Editing a minibinder against bacterial GDP-mannose pyrophosphatase

The target is bacterial GDP-mannose pyrophosphatase: MPFELIKSETLLKGRAFAIRRDWLKTPDGRETKYDIIEHGGSVILVPLDADGNLLFVRQYRHAAGTDLLELPAGTLDEGEEPAVCAAREIREETGFAAGTLEKIGEFYLAPGYSTEFMVVYLATDLKHDPLEADADEFLSVEKIPVKQALEMAEKGGIPDAKSLAALLLAQRYLW

The starting binder is: GMTLREEIEEIRRIVDELAAAGKMDEARARSLRDELHEIIARADGDPELRELFRSVMPELQRAFTAYIKANR

Predicted complex (target, then binder):
């Protein structure tokens, strides 16, 4: 039985996302509400160099209270196509341009409360060609051999869901 | 016998041929990758040979990626 949208209200409009409250009629006729993080979407990259390394970034994540090791990722600018975003973000975050970008998957990041939808790109034929990072980005680049990265992911050494999902989708392409 | 440079250049030729013919498959790609790694291990850090290796590897990766996508 379908839920029916009764009304929506923006509760907060921030820089990165908005918070929206939707009132719904449940299939059994009751009223309920969901608070939704409204997000414009994002990309995540799996950058593989010729030497068999993956390029990760390490950055402080305040919500986690610690630095996290992550695959490079970024939010789409308004109206930006995912492939254009991926090409920009890898240069900004790693200092390398991808000679080849291949879409290899997509997923909802946290659909229980967020609209964020991520597109996954395998990035190969990497060439040093940096682009100035966002003023709010403070990160460092780590090159990790594919085998080591996959072992770390398996053993809980990469506690970042989008990175784990991207590695899973990419693993057939990694060698 | 062939020099290490000649061995890498022969692999580049094979990669180009298989990619152009659409005949690169997973087993062939992995075999060529393993050969490249064996050659570079014998190169003992020679910078010219490492540069050559790095020029061939992306082409092999592209052909392999195309195969995987076509067979998903």
């Amino acid at each position: 039985m379908p839920f029916e949208l009764i009304k929506s209200e923006t509760l907060l409009k921030g820089r990165a996302f908005a918070i929206r409250r939707d009132w719904l009629k449940t299939p059994d006729g009751r009223e309920t509400k969901y608070d939704i993080i409204e997000h414009g979407g994002s990309v995540i990259l799996v950058p593989l160099d010729a030497d068999g390394n993956l390029l990760f970034v390490r950055q402080y994540r305040h919500a986690a209270g610690t630095d996290l090791l992550e695959l490079p990722a970024g939010t789409l600018d308004e109206g930006e196509e995912p492939a254009v975003c991926a090409a920009r973000e890898i240069r900004e975050e790693t200092g390398f341009a991808a000679g080849t970008l291949e879409k290899i998957g997509e997923f909802y990041l946290a659909p229980g409360y967020s609209t964020e939808f991520m597109v996954v790109y395998l990035a190969t034929d990497l060439k040093h060609d940096p682009l100035e990072a966002d003023a709010d980005e403070f990160l460092s680049v780590e090159k990790i051999p594919v085998k080591q990265a996959l072992e770390m992911a398996e053993k809980g050494g990469i506690p970042d869901a989008k990175s784990l999902a991207a590695l899973l989708l990419a693993q057939r392409y990694l060698w | 016998g062939m020099t290490l440079r000649e061995e890498i250049e022969e692999i580049r030729r094979i990669v180009d041929e298989l990619a152009a013919a659409g005949k690169m498959d997973e087993a062939r790609a992995r075999s060529l990758r393993d050969e490249l790694h064996e050659i570079i291990a014998r190169a003992d850090g020679d910078p010219e040979l490492r540069e050559l290796f790095r020029s061939v590897m992306p082409e092999l990766q592209r052909a392999f990626t195309a195969y995987i996508k076509a067979n998903r």

All structures and binding effects here are computed rather than measured, and may be mistaken.

Q: Do the binder edits Arg30→Val, Arg54→Tyr and Pro58→Asp reduce affinity?

A: Yes, predicted affinity falls sharply, and the starting design remains the parent. Its Arg30 lies against target Trp175, Arg54 pairs with target Asp51, and Pro58 touches target Asp125. The candidate cannot be placed reliably, but removing a salt bridge and bringing two aspartates together could both hurt.

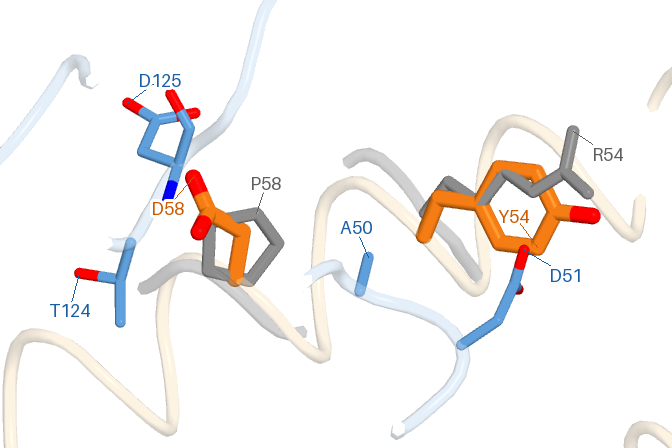
Arg54→Tyr and Pro58→Asp overlaid on the parent's pose near target Ala50, Asp51 and Asp125, with old side chains gray, new ones orange and target residues blue. The close-ups each come from a single predicted structure, whose polar contacts are dashed; the description keeps to bonds found in a majority of the models.

Q: In what direction, if any, would Ile68→Val move binding?

A: Upward, by prediction, and this candidate becomes the parent. Both side chains rest against target Arg172 and Tyr173. Valine is one carbon smaller and may fit more easily, though the unchanged contacts do not explain the gain.

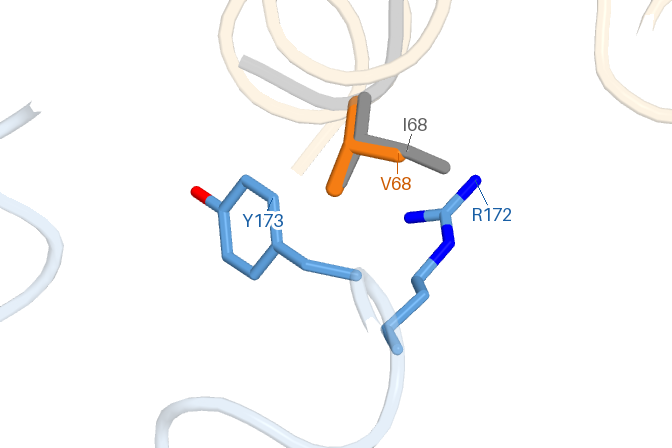
Ile68→Val beside target Arg172 and Tyr173.

Q: A candidate with Phe53→Leu, Pro58→Met, Phe64→Leu and Asn71→Tyr binds about as well as the parent. True or false?

A: False; it is predicted to bind far worse and is dropped. Binder Leu64 keeps target Tyr173 but misses Trp175, which phenylalanine reaches. Binder Ala29 also loses that tryptophan, and Arg54 loses its salt bridge to target Asp51. The missing aromatic ring may matter, but the edits are not tested separately.

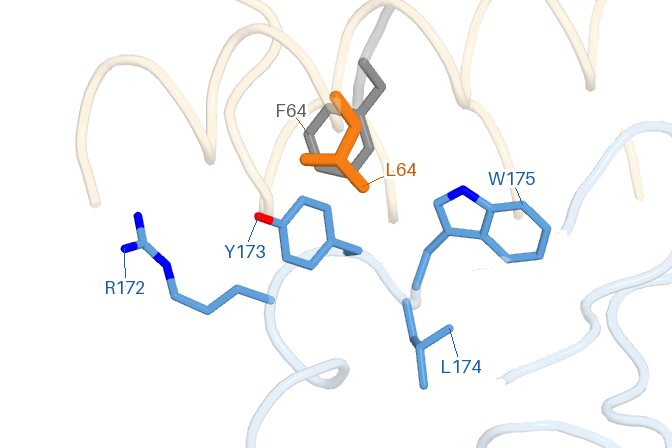
Phe64→Leu near target Arg172, Tyr173 and Trp175.

Q: In which direction does Phe64→His push binding?

A: Downward in the model, so the parent stays. Histidine still touches target Tyr173 and Trp175 and adds a hydrogen bond to the latter, but binder Gln61 loses its hydrogen bonds to both. This aromatic patch seems to prefer the larger, less polar ring.

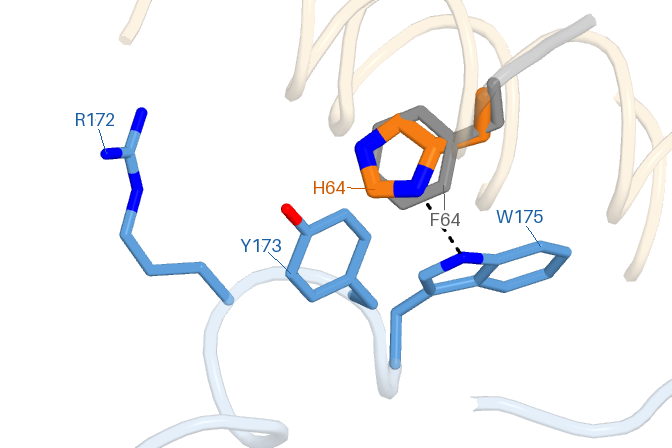
Phe64→His beside target Tyr173 and Trp175.

Q: Do Glu26→Asp, Arg54→Lys, Pro58→Ala and Asn71→Leu reduce affinity?

A: No, predicted affinity rises, and all four carry forward. Binder Asp26 forms a salt bridge with target Arg172, where glutamate has no lasting contact. Lys54 gives up the bridge to target Asp51, but binder His37 and Phe53 settle against target Asp51 and Ala50, respectively. Ala58 still touches target Asp125, while Leu71 loses a backbone hydrogen bond to target Arg172. The gains may outweigh the losses, though no single edit can take credit.

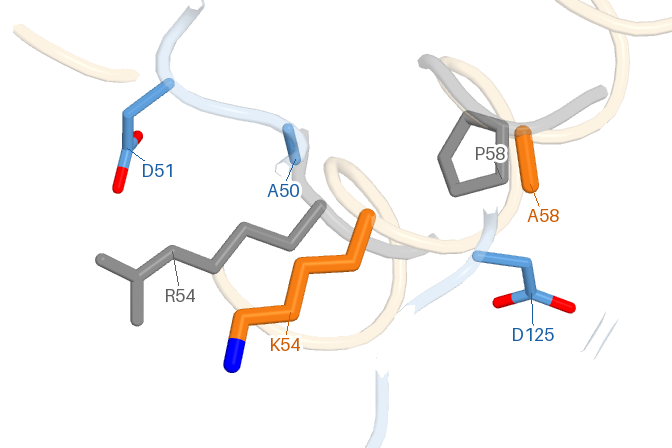
Arg54→Lys and Pro58→Ala near target Ala50, Asp51 and Asp125.

Q: Which way, if at all, would Ala58→Val move binding?

A: Downward, by prediction, so alanine stays. Valine still meets target Asp125, but binder His37, Phe53 and Gln61 lose their packing against target Asp51, Ala50 and Thr124, respectively. A branched side chain here may nudge the helix away from the surface.

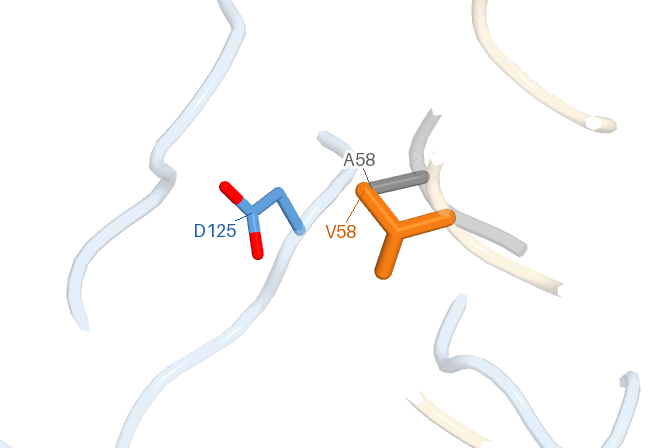
Ala58→Val beside target Asp125.

Q: With His37→Asp, Leu60→Tyr and Val68→Thr, binding roughly matches the parent's. True or false?

A: False; predicted binding is much weaker, and the edits are discarded. No dependable bound arrangement emerges, so only the parent offers clues. Asp37 would face a like charge in target Asp51, Tyr60 might crowd target Trp175, and Thr68 would put a hydroxyl where valine presses against target Arg172 and Tyr173.

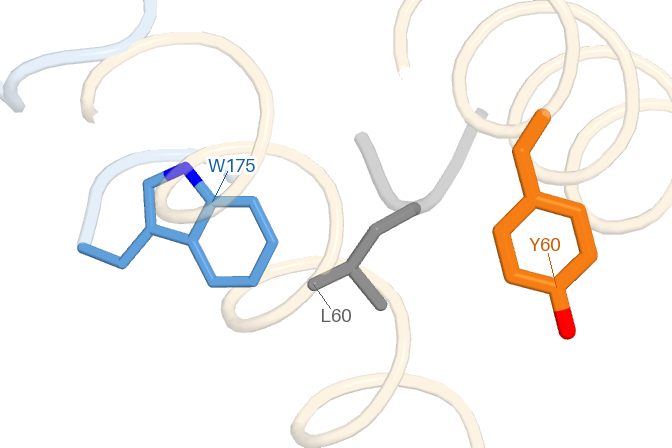
Leu60→Tyr overlaid on the parent's pose beside target Trp175.

Q: In which direction do Ser31→Arg and Arg33→His push binding?

A: Upward in the model, giving a new parent. Binder His33 lies against target Trp175, as the arginine does, and binder Arg30 gains a hydrogen bond to that tryptophan's backbone. A compact ring may suit the flat indole. Position 31 makes no consistent target contact before or after, although an indirect contribution remains possible.

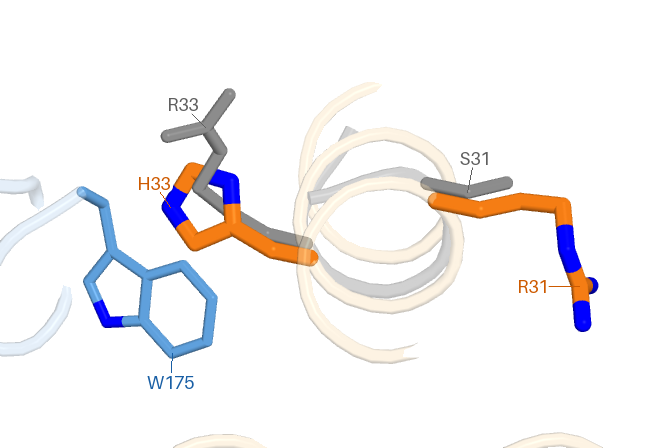
Arg33→His and Ser31→Arg shown with target Trp175.

Q: Do His37→Gln and Tyr67→Trp weaken the binder's hold on the target?

A: Yes, computed affinity decreases, and neither is kept. Glutamine preserves histidine's hydrogen bond to the backbone of target Ala50 but loses the packing against Asp51. Either residue at binder position 67 only grazes target Arg172. Losing the histidine ring is a plausible cause, though it is not isolated here.

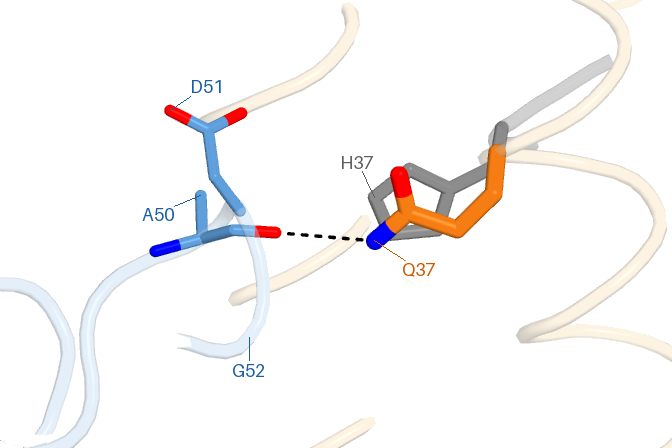
His37→Gln beside target Ala50, Asp51 and Gly52.

Q: In what direction, if any, would Met57→Val move binding?

A: Downward, by prediction, so the parent stands. Valine still touches target Ala50, and binder Phe64 now reaches target Arg172. However, binder Arg30 loses its hydrogen bond to target Trp175, and Gln61 loses those to target Tyr173 and Trp175. The shorter side chain may alter how the helices sit.

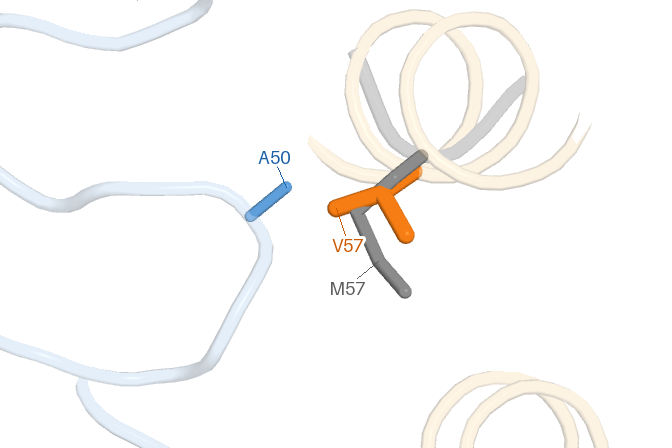
Met57→Val beside target Ala50.

Q: Ala29→Leu, Arg50→Lys, Phe53→Ile and Arg72→Tyr leave binding about unchanged. True or false?

A: False; modelled binding is far worse, and the candidate is set aside. Binder Leu29 only brushes target Trp175, Lys50 loses the salt bridge to target Asp51, and Ile53 leaves target Ala50. Tyr72 trades hydrogen bonds to target Ile104 and Tyr173 for contact with Arg172, whose bridge to binder Asp26 breaks. These scattered losses probably add up.

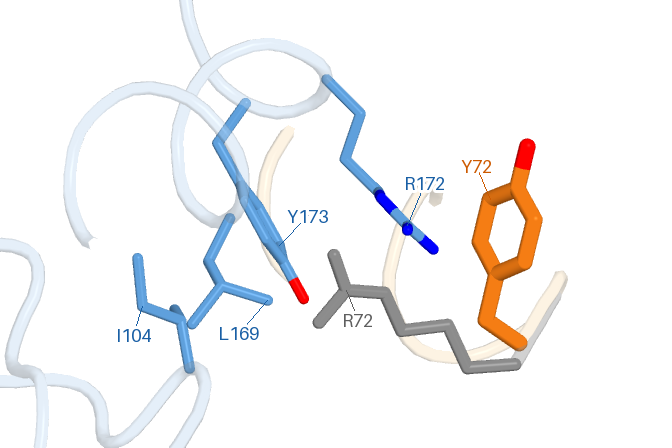
Arg72→Tyr near target Ile104, Arg172 and Tyr173.

Q: Which way does His37→Trp push binding?

A: Downward in the prediction, so histidine stays. Tryptophan touches target Asp51 but loses the hydrogen bond to Ala50's backbone, and binder Phe53 and Met57 also come off that alanine. Histidine may suit this loop because it both packs and hydrogen bonds, whereas glutamine and tryptophan each manage only one.

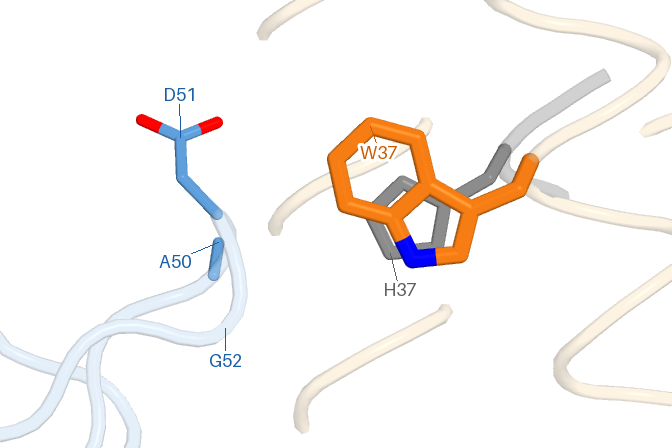
His37→Trp beside target Ala50, Asp51 and Gly52.

Q: Do Met57→Val, Thr65→Ile and Arg72→Gln reduce affinity?

A: No, predicted affinity increases, and this candidate becomes the parent. Binder Ile65 keeps threonine's contacts with target Glu102 and Tyr173 and also reaches hydrophobic Leu122. Gln72 lets go of the target, and the hydrogen bonds lost with Val57 alone are lost again. Since that edit is unfavorable by itself, the added nonpolar packing at 65 is a likely source of the gain, though it cannot be separated from the edit at 72.

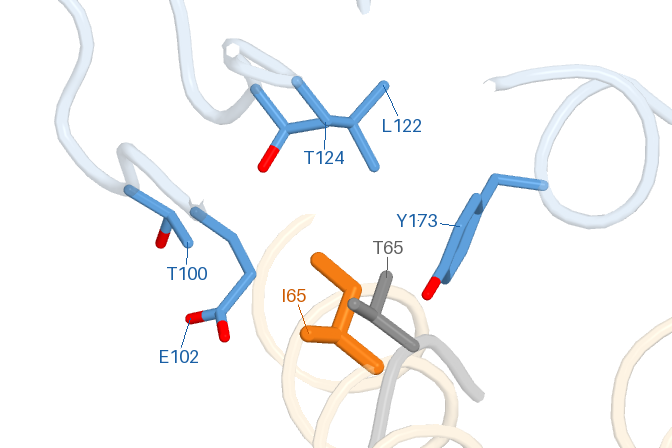
Thr65→Ile among target Glu102, Leu122 and Tyr173.

Q: Where, if anywhere, would Gln61→Leu and Val68→Ala move binding?

A: Steeply downward, by prediction, and both are rejected. The binder shifts, with position 61 leaving target Thr124 and position 68 leaving target Arg172 and Tyr173. Binder Leu60 also loses target Trp175. Although valine improves on isoleucine at 68, alanine may be too short, and losing the polar glutamine could matter as much.

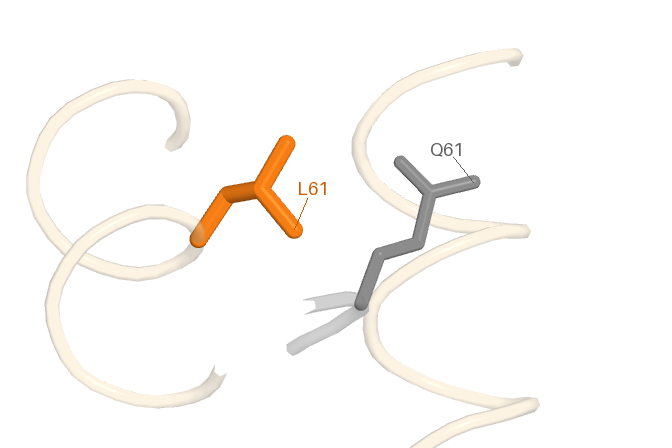
Gln61→Leu with the parent overlaid on the candidate's pose and no target residue near enough to draw.

Q: A candidate with Lys54→Glu, Phe64→His and Leu71→Asn binds about as well as the parent. True or false?

A: True; predicted binding is about equal, and the parent is retained. Binder His64 hydrogen bonds to target Trp175 but leaves Arg172 and Tyr173. Glu54 only skims target Ala50, and Asn71 has no lasting contact. New packing by binder Asp26 on target Arg172 and Gln61 on target Trp175 may compensate. The earlier cost of His64 may be offset here or depend on its neighbors.

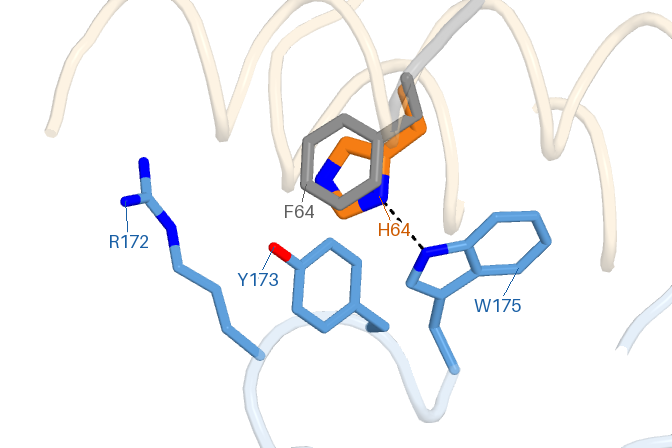
Phe64→His near target Arg172, Tyr173 and Trp175.

The best design overall, predicted to bind far better than the start, carries Glu26→Asp, Ser31→Arg, Arg33→His, Arg54→Lys, Met57→Val, Pro58→Ala, Thr65→Ile, Ile68→Val, Asn71→Leu and Arg72→Gln.

Its sequence is: GMTLREEIEEIRRIVDELAAAGKMDDARARRLHDELHEIIARADGDPELRELFKSVVAELQRAFIAYVKALQ

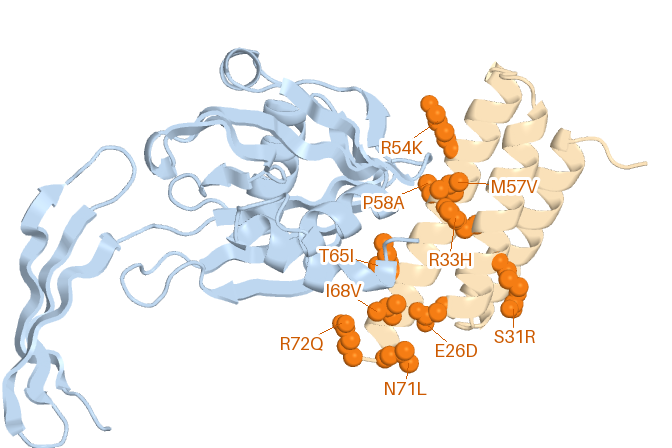
The final complex, with the target pale blue, the binder pale orange and side chains that differ from the start as orange spheres.

The predictions favor a binder that covers target Tyr173 and Trp175 with closely fitted, largely nonpolar surfaces. Binder Ala29, Arg30, His33 and Leu60 surround the tryptophan, Phe64 spans both rings, and medium-sized Ile65 and Val68 cover the tyrosine, with Ile65 extending to target Leu122. At the target's Ala50 and Asp51 loop, they favor histidine at binder position 37, supported by Phe53. Small Ala58 sits against target Asp125, and Gln61 against target Thr124.

Around this core they favor complementary charges: binder Asp26, Arg50, Arg62 and Lys69 pair with target Arg172, Asp51, Asp125 and Glu102, respectively. Single edits argue against tryptophan at binder position 37, valine at 58 and, without accompanying changes, valine at 57 or histidine at 64. Combined edits suggest, less firmly, avoiding acids at 37 and 58, extra bulk at 29 and 60, leucine at 61 or 64, and a polar or very small residue at 68.